Side-chain swaps in a nanobody against a stress-response A/B barrel protein

The target was a stress-response A/B barrel domain-containing protein from the DPANN group.

Target sequence, possibly one domain of the protein: MYIHIALFKWKQNVTTAQIKKTLQSIKKLKTKIKGVTSIYCGKNVHKMAKGFTHGAVIIAENKSALTSYRKHVDHIQIAETVIATTKDGLGFDFEDSQI

Starting nanobody, numbered sequentially along the chain: QVQLVESGGGLVQPGGSLRLSCAASGFTDDDSVMGWFRQDPGKEREFVAALFLIAGVTAYADSVKGRFTISRDNAKNTLYLQMNNPKPEDTAVYYCARMSLDNIFVLPRDVDYWGQGTQVTVSS

Predicted starting complex, target first:
């Protein structure tokens, strides 16, 4: 099981509506990509966020499904919006079964 | 070994045009995002444009949208930035950049290879 985490720090002029639209577009990718089992998006409720106000978690059956997620044209189109609206971000990938 | 060599910078009048080139080699298209960044003296580099090589999708900073066009000649492995209707605020050193497709974020710290830069000056 492969897990991808994205954390978002938005530009000052970005509205809540723009953020919601972007995160909803990410959630819709679950139905478009074989082997992506779950997508969770939400607002950070922890005090020590260092300005990262939102996150997305993508759960995939295997590495190939996560690669298909990244290469999907709809995901790349969302990346255009993310580039325009964020001032910082972090990606973090791991396999659940390996420590 | 990755190599990025910019050319085509210089002086341009407002409302004119200029095309920057970046000769690029040493990487595969399937995991690459190519881009242009720019930097004023004493400031951080800022994103201008990106091209996702595998899908052909482009992204632009709001300040250049509709005026600048990123493109690539695949046969020559050359990335272009067509700068139409430049403004004095577009004056900067322009850098060609390569990033991994693993990054949804196109930030200066996500750039793994930079060119040497080419100066663009838009007369006021």
């Amino acid at each position: 099981m492969y897990i991808h985490i994205a954390l978002f720090k938005w530009k000052q002029n970005v509205t809540t509506a723009q953020i919601k639209k972007t995160l909803q577009s990410i959630k819709k990718l679950k139905t478009k990509i074989k082997g992506v089992t779950s997508i969770y998006c939400g607002k950070n409720v922890h005090k020590m966020a260092k300005g990262f106000t939102h996150g997305a978690v993508i759960i995939a059956e295997n590495k190939s499904a996560l690669t298909s997620y990244r290469k999907h044209v709809d995901h790349i189109q969302i990346a255009e919006t993310v580039i325009a609206t964020t001032k910082d971000g972090l990606g973090f990938d791991f396999e659940d079964s390996q420590i | 070994q990755v190599q990025l060599v910019e050319s085509g910078g210089g002086l341009v009048q407002p409302g004119g045009s200029l095309r920057l080139s970046c000769a690029a080699s040493g990487f595969t298209d399937d995991d690459s995002v190519m881009g242009w960044f720019r930097q004023d003296p004493g400031k951080e580099r800022e994103f201008v444009a990106a091209l996702f090589l595998i899908a052909g999708v482009t992204a632009y900073a709001d300040s250049v949208k509709g005026r600048f066009t990123i493109s690539r000649d695949n046969a020559k492995n050359t990335l272009y930035l067509q700068m139409n209707n430049p403004k004095p605020e577009d004056t900067a050193v322009y850098y060609c950049a390569r990033m991994s497709l693993d990054n949804i974020f196109v930030l200066p710290r996500d750039v793994d290879y930079w060119g040497q830069g080419t100066q663009v000056t838009v007369s006021s």

All structures and binding outcomes here were predicted by computer, and none was measured.

The first variant was Arg109Gln, in the binder's CDR3. Arg109 had formed a salt bridge with the target's Asp88 and a hydrogen bond to its Gly89 backbone. In the prediction, the swap looked like a wash, and the starting design stayed. Gln109 hydrogen-bonded to Asp88, suggesting that a neutral polar group could stand in for the charge.

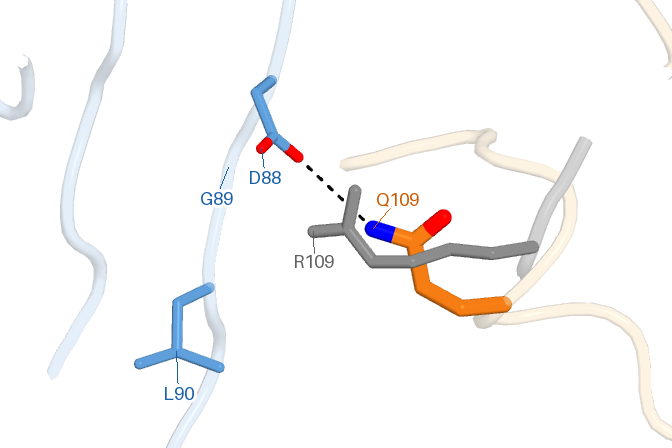
Arg109Gln beside target Asp88, Gly89 and Leu90, with the old side chain gray, the new one orange and target residues blue. Dashes in these pictures mark polar contacts in a single prediction; the description keeps to bonds found in a majority of the models.

Leu101Ile+Phe105Trp changed two CDR3 residues. Leu101 had rested against target Lys71, and Phe105 against Phe8, Val82, Gly89 and Leu90. The predicted interaction benefited, making this the best design so far. Ile101 still met Lys71, while Trp105 added target Ala6, Leu7 and a hydrogen bond to Thr86. The larger ring and its NH plausibly suited this mostly nonpolar patch, though the binder's Asp30 also gained a salt bridge to Lys71.

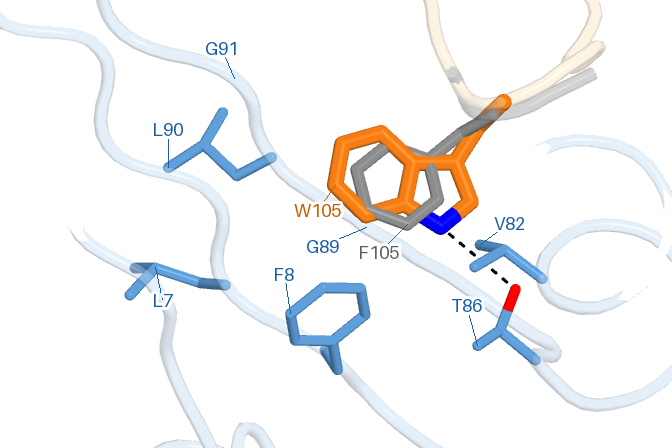
Phe105Trp among target Leu7, Phe8, Val82, Thr86, Gly89, Leu90 and Gly91.

In Asp30Val+Val106Leu, the replaced residues were that CDR1 partner of target Lys71 and a CDR3 valine touching target Ile83. The model indicated that binding would be badly compromised, and both swaps were dropped. Val30 made no lasting contact, whereas Leu106 still reached Ile83. Losing the charge pair may have hurt, as may the loosened packing of the binder's Ile104 and Trp105.

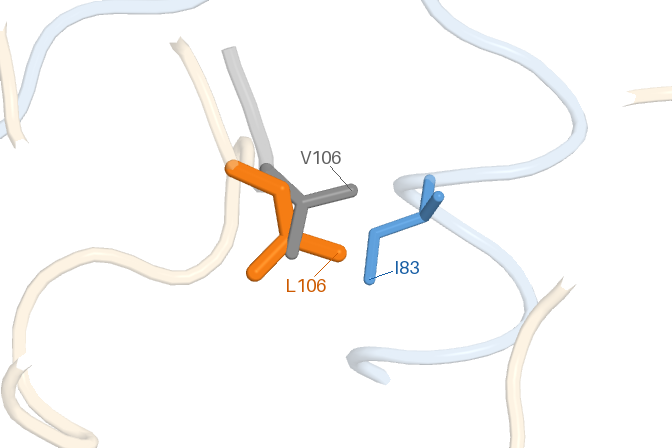
Val106Leu next to target Ile83.

Thr58Ala shortened a CDR2 residue that only grazed target Glu80. It seemed to leave predicted affinity higher, and it joined the best design so far. Ala58 grazed Glu80 just as lightly, so the contacts did not explain the gain.

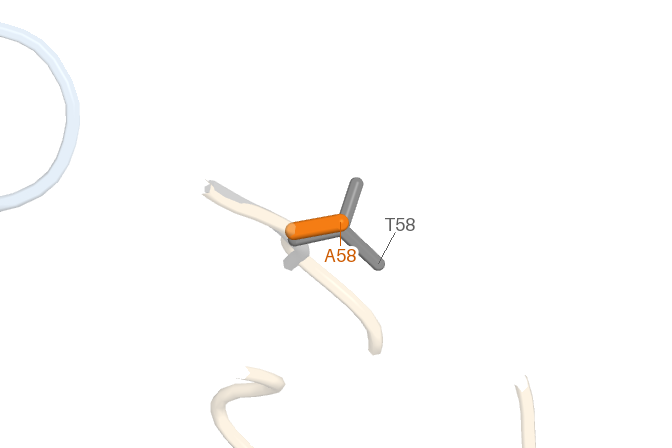
Thr58Ala, with no target residue near enough to be drawn.

Phe52Tyr+Ile54Tyr+Ala59His+Ile104Tyr altered three CDR2 positions and one in CDR3. On the target, Phe52 had touched Ile76, Ala79 and Ile83, Ile54 had touched Lys71, Ala59 had met Ile83, and Ile104 had met Ala79. This variant looked like a long step backward in the model and was discarded. Tyr54, His59 and Tyr104 all found new partners, with Tyr104 hydrogen-bonding to target Tyr69 and His75, but Tyr52 retained only Ile76. Burying several bulkier, more polar groups may have cost more than the new contacts repaid.

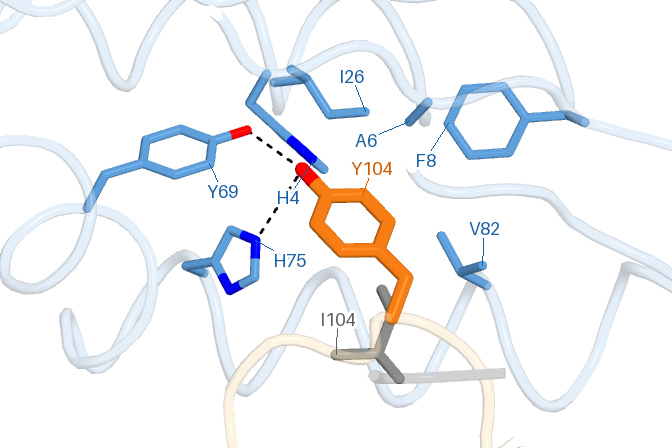
Ile104Tyr among target His4, Ala6, Phe8, Ile26, Tyr69, His75 and Val82.

Next came Ala55Gly+Met99Gln+Ile104Phe. Ala55 in CDR2 had leaned on target Ile76, Met99 in CDR3 had no regular partner, and Ile104 had touched target Ala79. The computed interaction improved, and all three swaps were carried forward. Gly55 and Gln99 made no persistent contact, but Phe104 nestled among target Phe8, Ile26, His75, Ile78, Ala79 and Val82. Better filling of this hydrophobic pocket was the likeliest reason, although the swap was not tested alone.

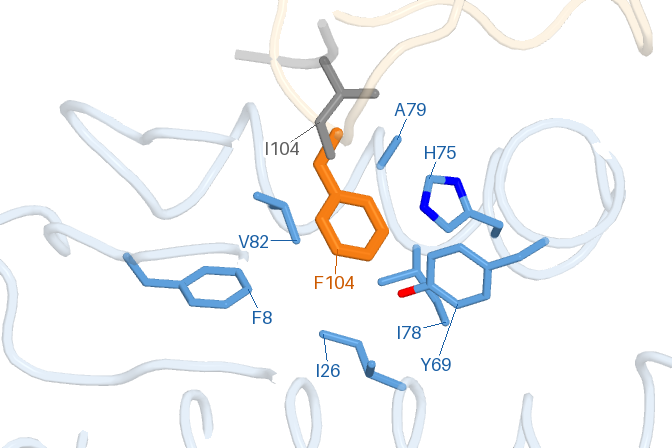
Ile104Phe among target Phe8, Ile26, Tyr69, His75, Ile78, Ala79 and Val82.

Val57Ile+Ser100Asp+Pro108Ala+Asp112Glu combined a CDR2 valine that lay against target Ile76 and Glu80 with three CDR3 residues lacking stable contacts. Binding was predicted to improve, and this became the best design so far. Ile57 additionally reached target Gln77, Asp100 formed a salt bridge with target Lys71, and Ala108 and Glu112 stayed unengaged. Both the extra packing on the helix and the complementary charge could have helped.

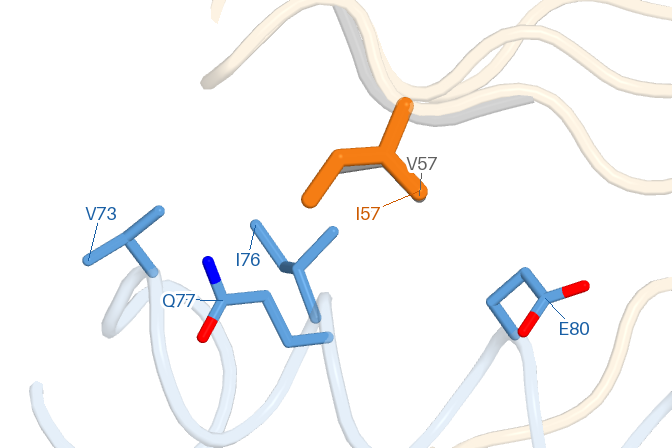
Val57Ile beside target Val73, Ile76, Gln77 and Glu80.

Asp31Glu lengthened a CDR1 residue that by then lay against target Lys71 and formed a salt bridge with it. Predicted affinity stayed about where it was, so Asp31 was retained. Glu31 made the same contacts, probably because the flexible lysine could meet either acid.

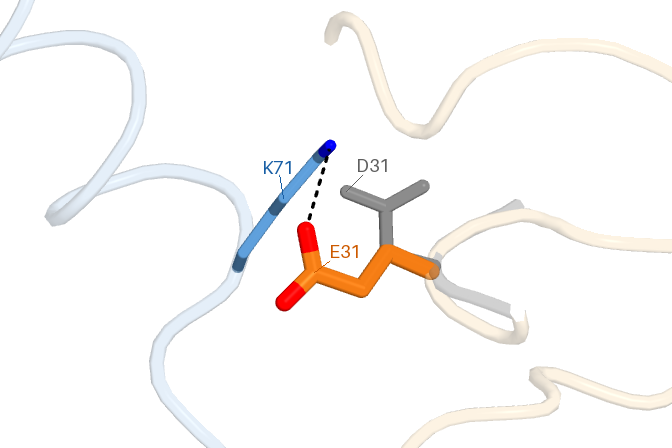
Asp31Glu next to target Lys71.

Ile54Val+Ala59Ile concerned CDR2, where Ile54 had touched target Lys71 and Ile76, and Ala59 had touched Ile83. The pair looked like a major setback in the prediction and was not kept. Val54 no longer reached Lys71. Ile59 added target Glu80, but the binder's Phe47 and Phe52 both lost Ile83, and Phe52 also lost Ala79. Bulk at position 59 may have crowded these rings off the helix, an idea consistent with the earlier histidine variant.

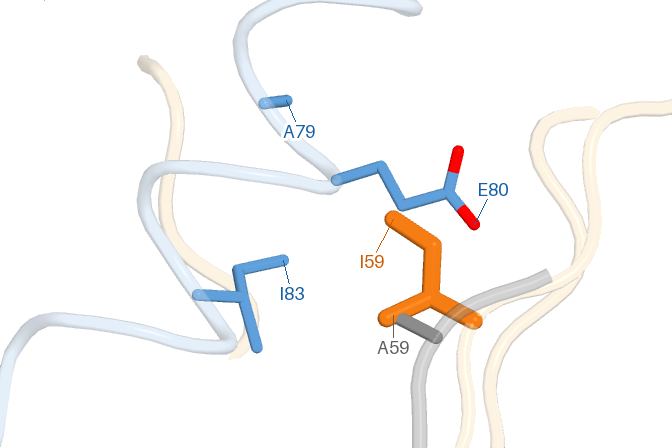
Ala59Ile beside target Ala79, Glu80 and Ile83.

Phe52Gln+Ile101Thr+Leu107Met replaced the ring covering target Ile76, Ala79 and Ile83, the isoleucine against Arg70 and Lys71, and a CDR3 leucine that brushed Asp88 and Gly89. The modelled interaction suffered severely, and the variant was set aside. It could not be placed reliably on the target, so its contacts were unknown. Making two hydrophobic contact residues polar was a plausible cause.

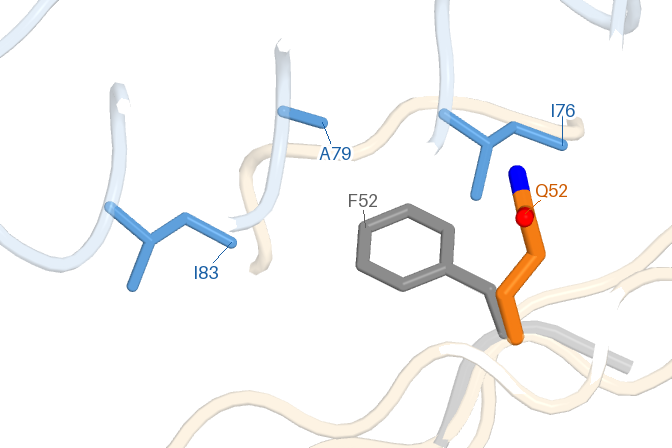
Phe52Gln with target Ile76, Ala79 and Ile83, the variant overlaid on the earlier design's pose.

Phe104Trp enlarged the ring in the pocket lined by target Phe8, Ile26, His75, Ile78, Ala79 and Val82. Binding was expected to weaken, so phenylalanine stayed. Trp104 touched the same residues and hydrogen-bonded to the His75 backbone, but the binder's Asp100 lost its bridge to target Lys71 and Ile57 lost Glu80. The bigger ring may have fitted only by shifting the rest of the binder.

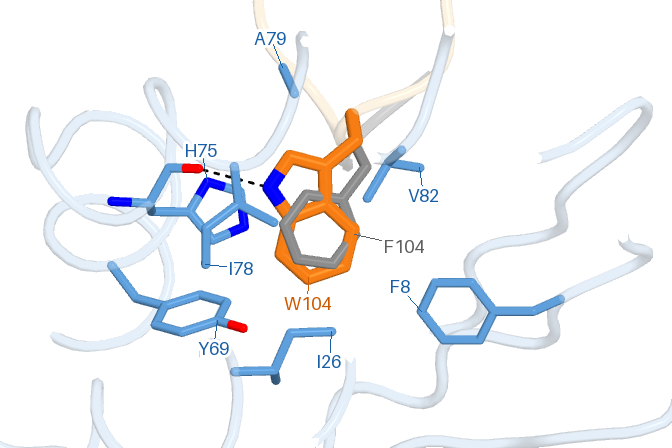
Phe104Trp among target Phe8, Ile26, Tyr69, His75, Ile78, Ala79 and Val82.

In Ile54Val+Asn103Thr+Arg109Lys, Ile54 had contacted target Lys71 and Ile76, Asn103 in CDR3 had skimmed His4, Arg70, His75 and Gly91, and Arg109 had held Asp88 and the Gly89 backbone. Predicted affinity came out far lower, and none of the swaps was adopted. Thr103 remained peripheral, and Lys109 kept the salt bridge without the backbone bond. Both Val54 and the binder's Asp100 lost target Lys71. Since Gln109 had done without that backbone bond, the losses at Lys71 seemed the stronger suspect.

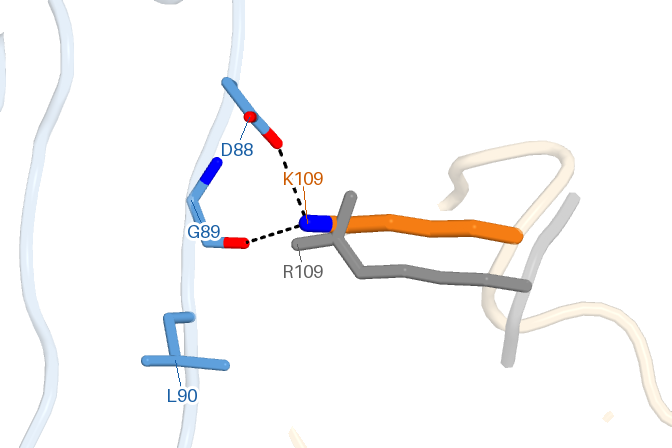
Arg109Lys beside target Asp88, Gly89 and Leu90.

Ile57Val+Phe104Ile+Trp105Phe restored three starting residues. Ile57 had spanned target Ile76, Gln77 and Glu80, Phe104 had filled the pocket, and Trp105 had touched Ala6, Phe8, Val82 and Gly89 while bonding to Thr86. In the model this looked like a large step backward, and it was rejected. Val57 lost Gln77, Ile104 lost Phe8, Ile26 and Ile78, and Phe105 gained Leu90 but lost the hydrogen bond. The smaller side chains probably underfilled their sites, and the binder's Asp62 and Asp100 also lost salt bridges to target Lys11 and Lys71.

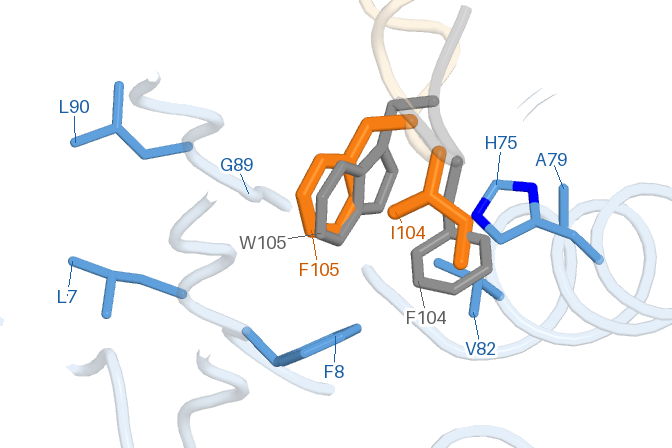
Trp105Phe and Phe104Ile with target Leu7, Phe8, His75, Ala79, Val82, Gly89 and Leu90.

Asp100Glu+Phe104Ile changed the CDR3 acid paired with target Lys71 along with the pocket ring. The predicted interaction suffered greatly, leaving the best design so far unchanged. Glu100 found no steady partner, and Ile104 fell short of target Phe8 and Ile26. Either could have been responsible, but position 100 appeared fussier about length than position 31.

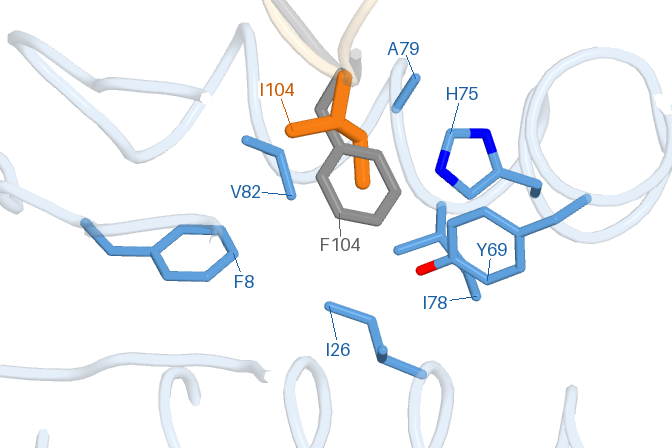
Phe104Ile among target Phe8, Ile26, Tyr69, His75, Ile78, Ala79 and Val82.

Arg109Met removed the charged group that had engaged target Asp88 and the Gly89 backbone. The prediction was that binding would be compromised, and arginine was kept. Met109 made no lasting contact. Taken with the glutamine variant, this suggested that the position needed a hydrogen-bond donor for Asp88 more than a charge.

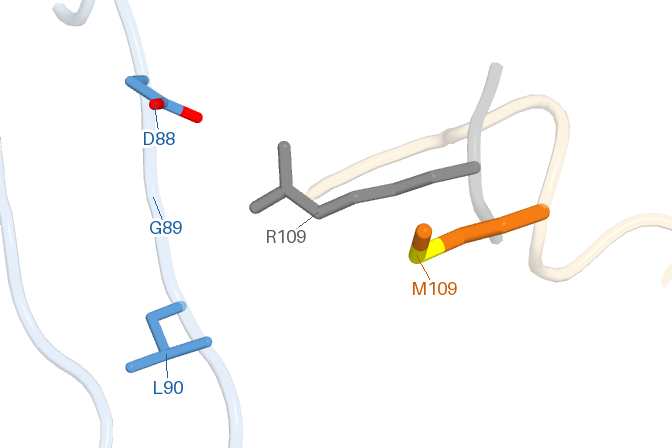
Arg109Met beside target Asp88, Gly89 and Leu90.

Ile101Leu+Trp105Phe reversed an earlier pair of swaps. Ile101 had lain against target Arg70 and Lys71, and Trp105 against Ala6, Phe8, Val82 and Gly89, with its bond to Thr86. Computed affinity fell sharply, and the reversal was not adopted. Leu101 kept the same partners, while Phe105 gained Leu90 but lost Ala6 and Thr86, and the binder's Asp100 lost target Lys71. This pointed toward tryptophan as the useful member of the pair, without isolating it.

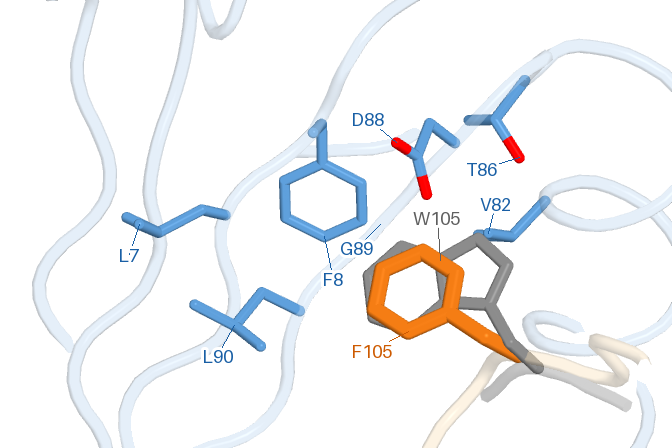
Trp105Phe among target Leu7, Phe8, Val82, Thr86, Asp88, Gly89 and Leu90.

Ile57Ser+Ala58Tyr+Asp102Pro+Phe104Arg involved both CDR2 and CDR3. Ile57 had covered target Ile76, Gln77 and Glu80, Ala58 had grazed Glu80, Asp102 had brushed His4 and Arg70, and Phe104 had occupied the pocket. The variant looked far worse in the prediction and was dropped. No trustworthy bound arrangement emerged. A charge in the hydrophobic pocket was a likely problem, though lost packing at position 57 or a proline-constrained loop could also have contributed.

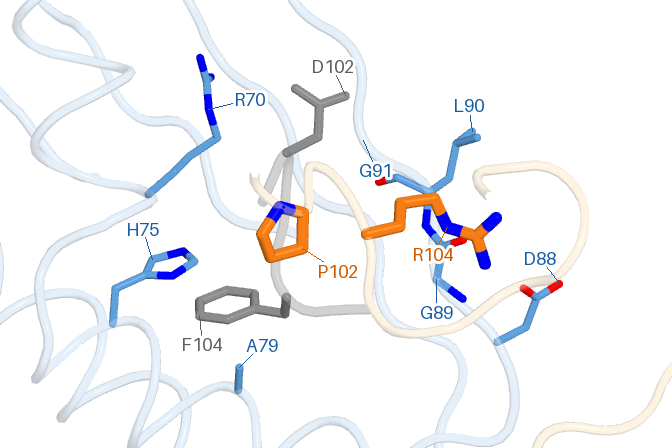
Phe104Arg and Asp102Pro with target Arg70, His75, Ala79, Asp88, Gly89, Leu90 and Gly91, the variant overlaid on the earlier design's pose.

The best design overall carried Ala55Gly+Val57Ile+Thr58Ala+Met99Gln+Ser100Asp+Leu101Ile+Ile104Phe+Phe105Trp+Pro108Ala+Asp112Glu. It was predicted to bind far better than the starting nanobody, with a confidently modelled interface.

Its sequence was: QVQLVESGGGLVQPGGSLRLSCAASGFTDDDSVMGWFRQDPGKEREFVAALFLIGGIAAYADSVKGRFTISRDNAKNTLYLQMNNPKPEDTAVYYCARQDIDNFWVLARDVEYWGQGTQVTVSS

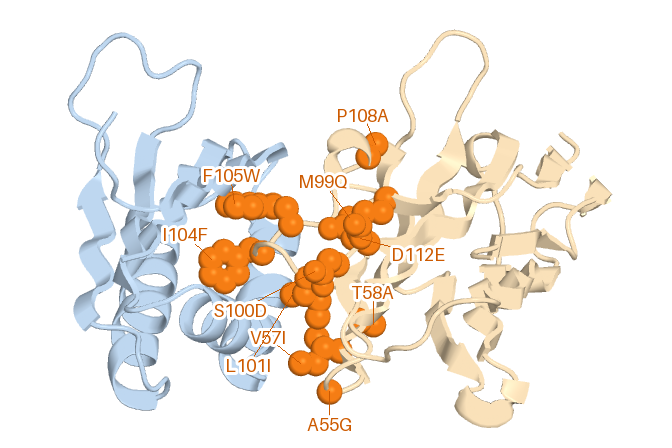
The whole final complex, with the target pale blue, the binder pale orange and side chains that differ from the start as orange spheres.

The predictions favored a binder anchored by neighboring CDR3 rings: phenylalanine at 104, in the pocket reaching target Phe8 and Ile26, and tryptophan at 105, covering the adjacent strands and bonding to target Thr86. Along the target helix from Ile76 to Ile83, they favored hydrophobic cover from the binder's Phe47, Phe52, Ile54 and Ile57, with a small residue at 59. Around target Lys71, the preferred arrangement was an acid of either length at 31, aspartate at 100, and nonpolar packing from Ile54 and Ile101. Target Asp88 called for a hydrogen-bond donor at 109, such as arginine, and the binder's framework Asp62 paired with target Lys11.

The predictions argued against tryptophan at 104 and methionine at 109. Less directly, because these swaps came in combinations, they argued against a smaller or more polar residue at 104, a polar residue at 52, bulk at 59, and shorter side chains at 54, 57 or 105. Added hydrogen bonds did not rescue the variants that gave up existing packing or salt bridges to make them.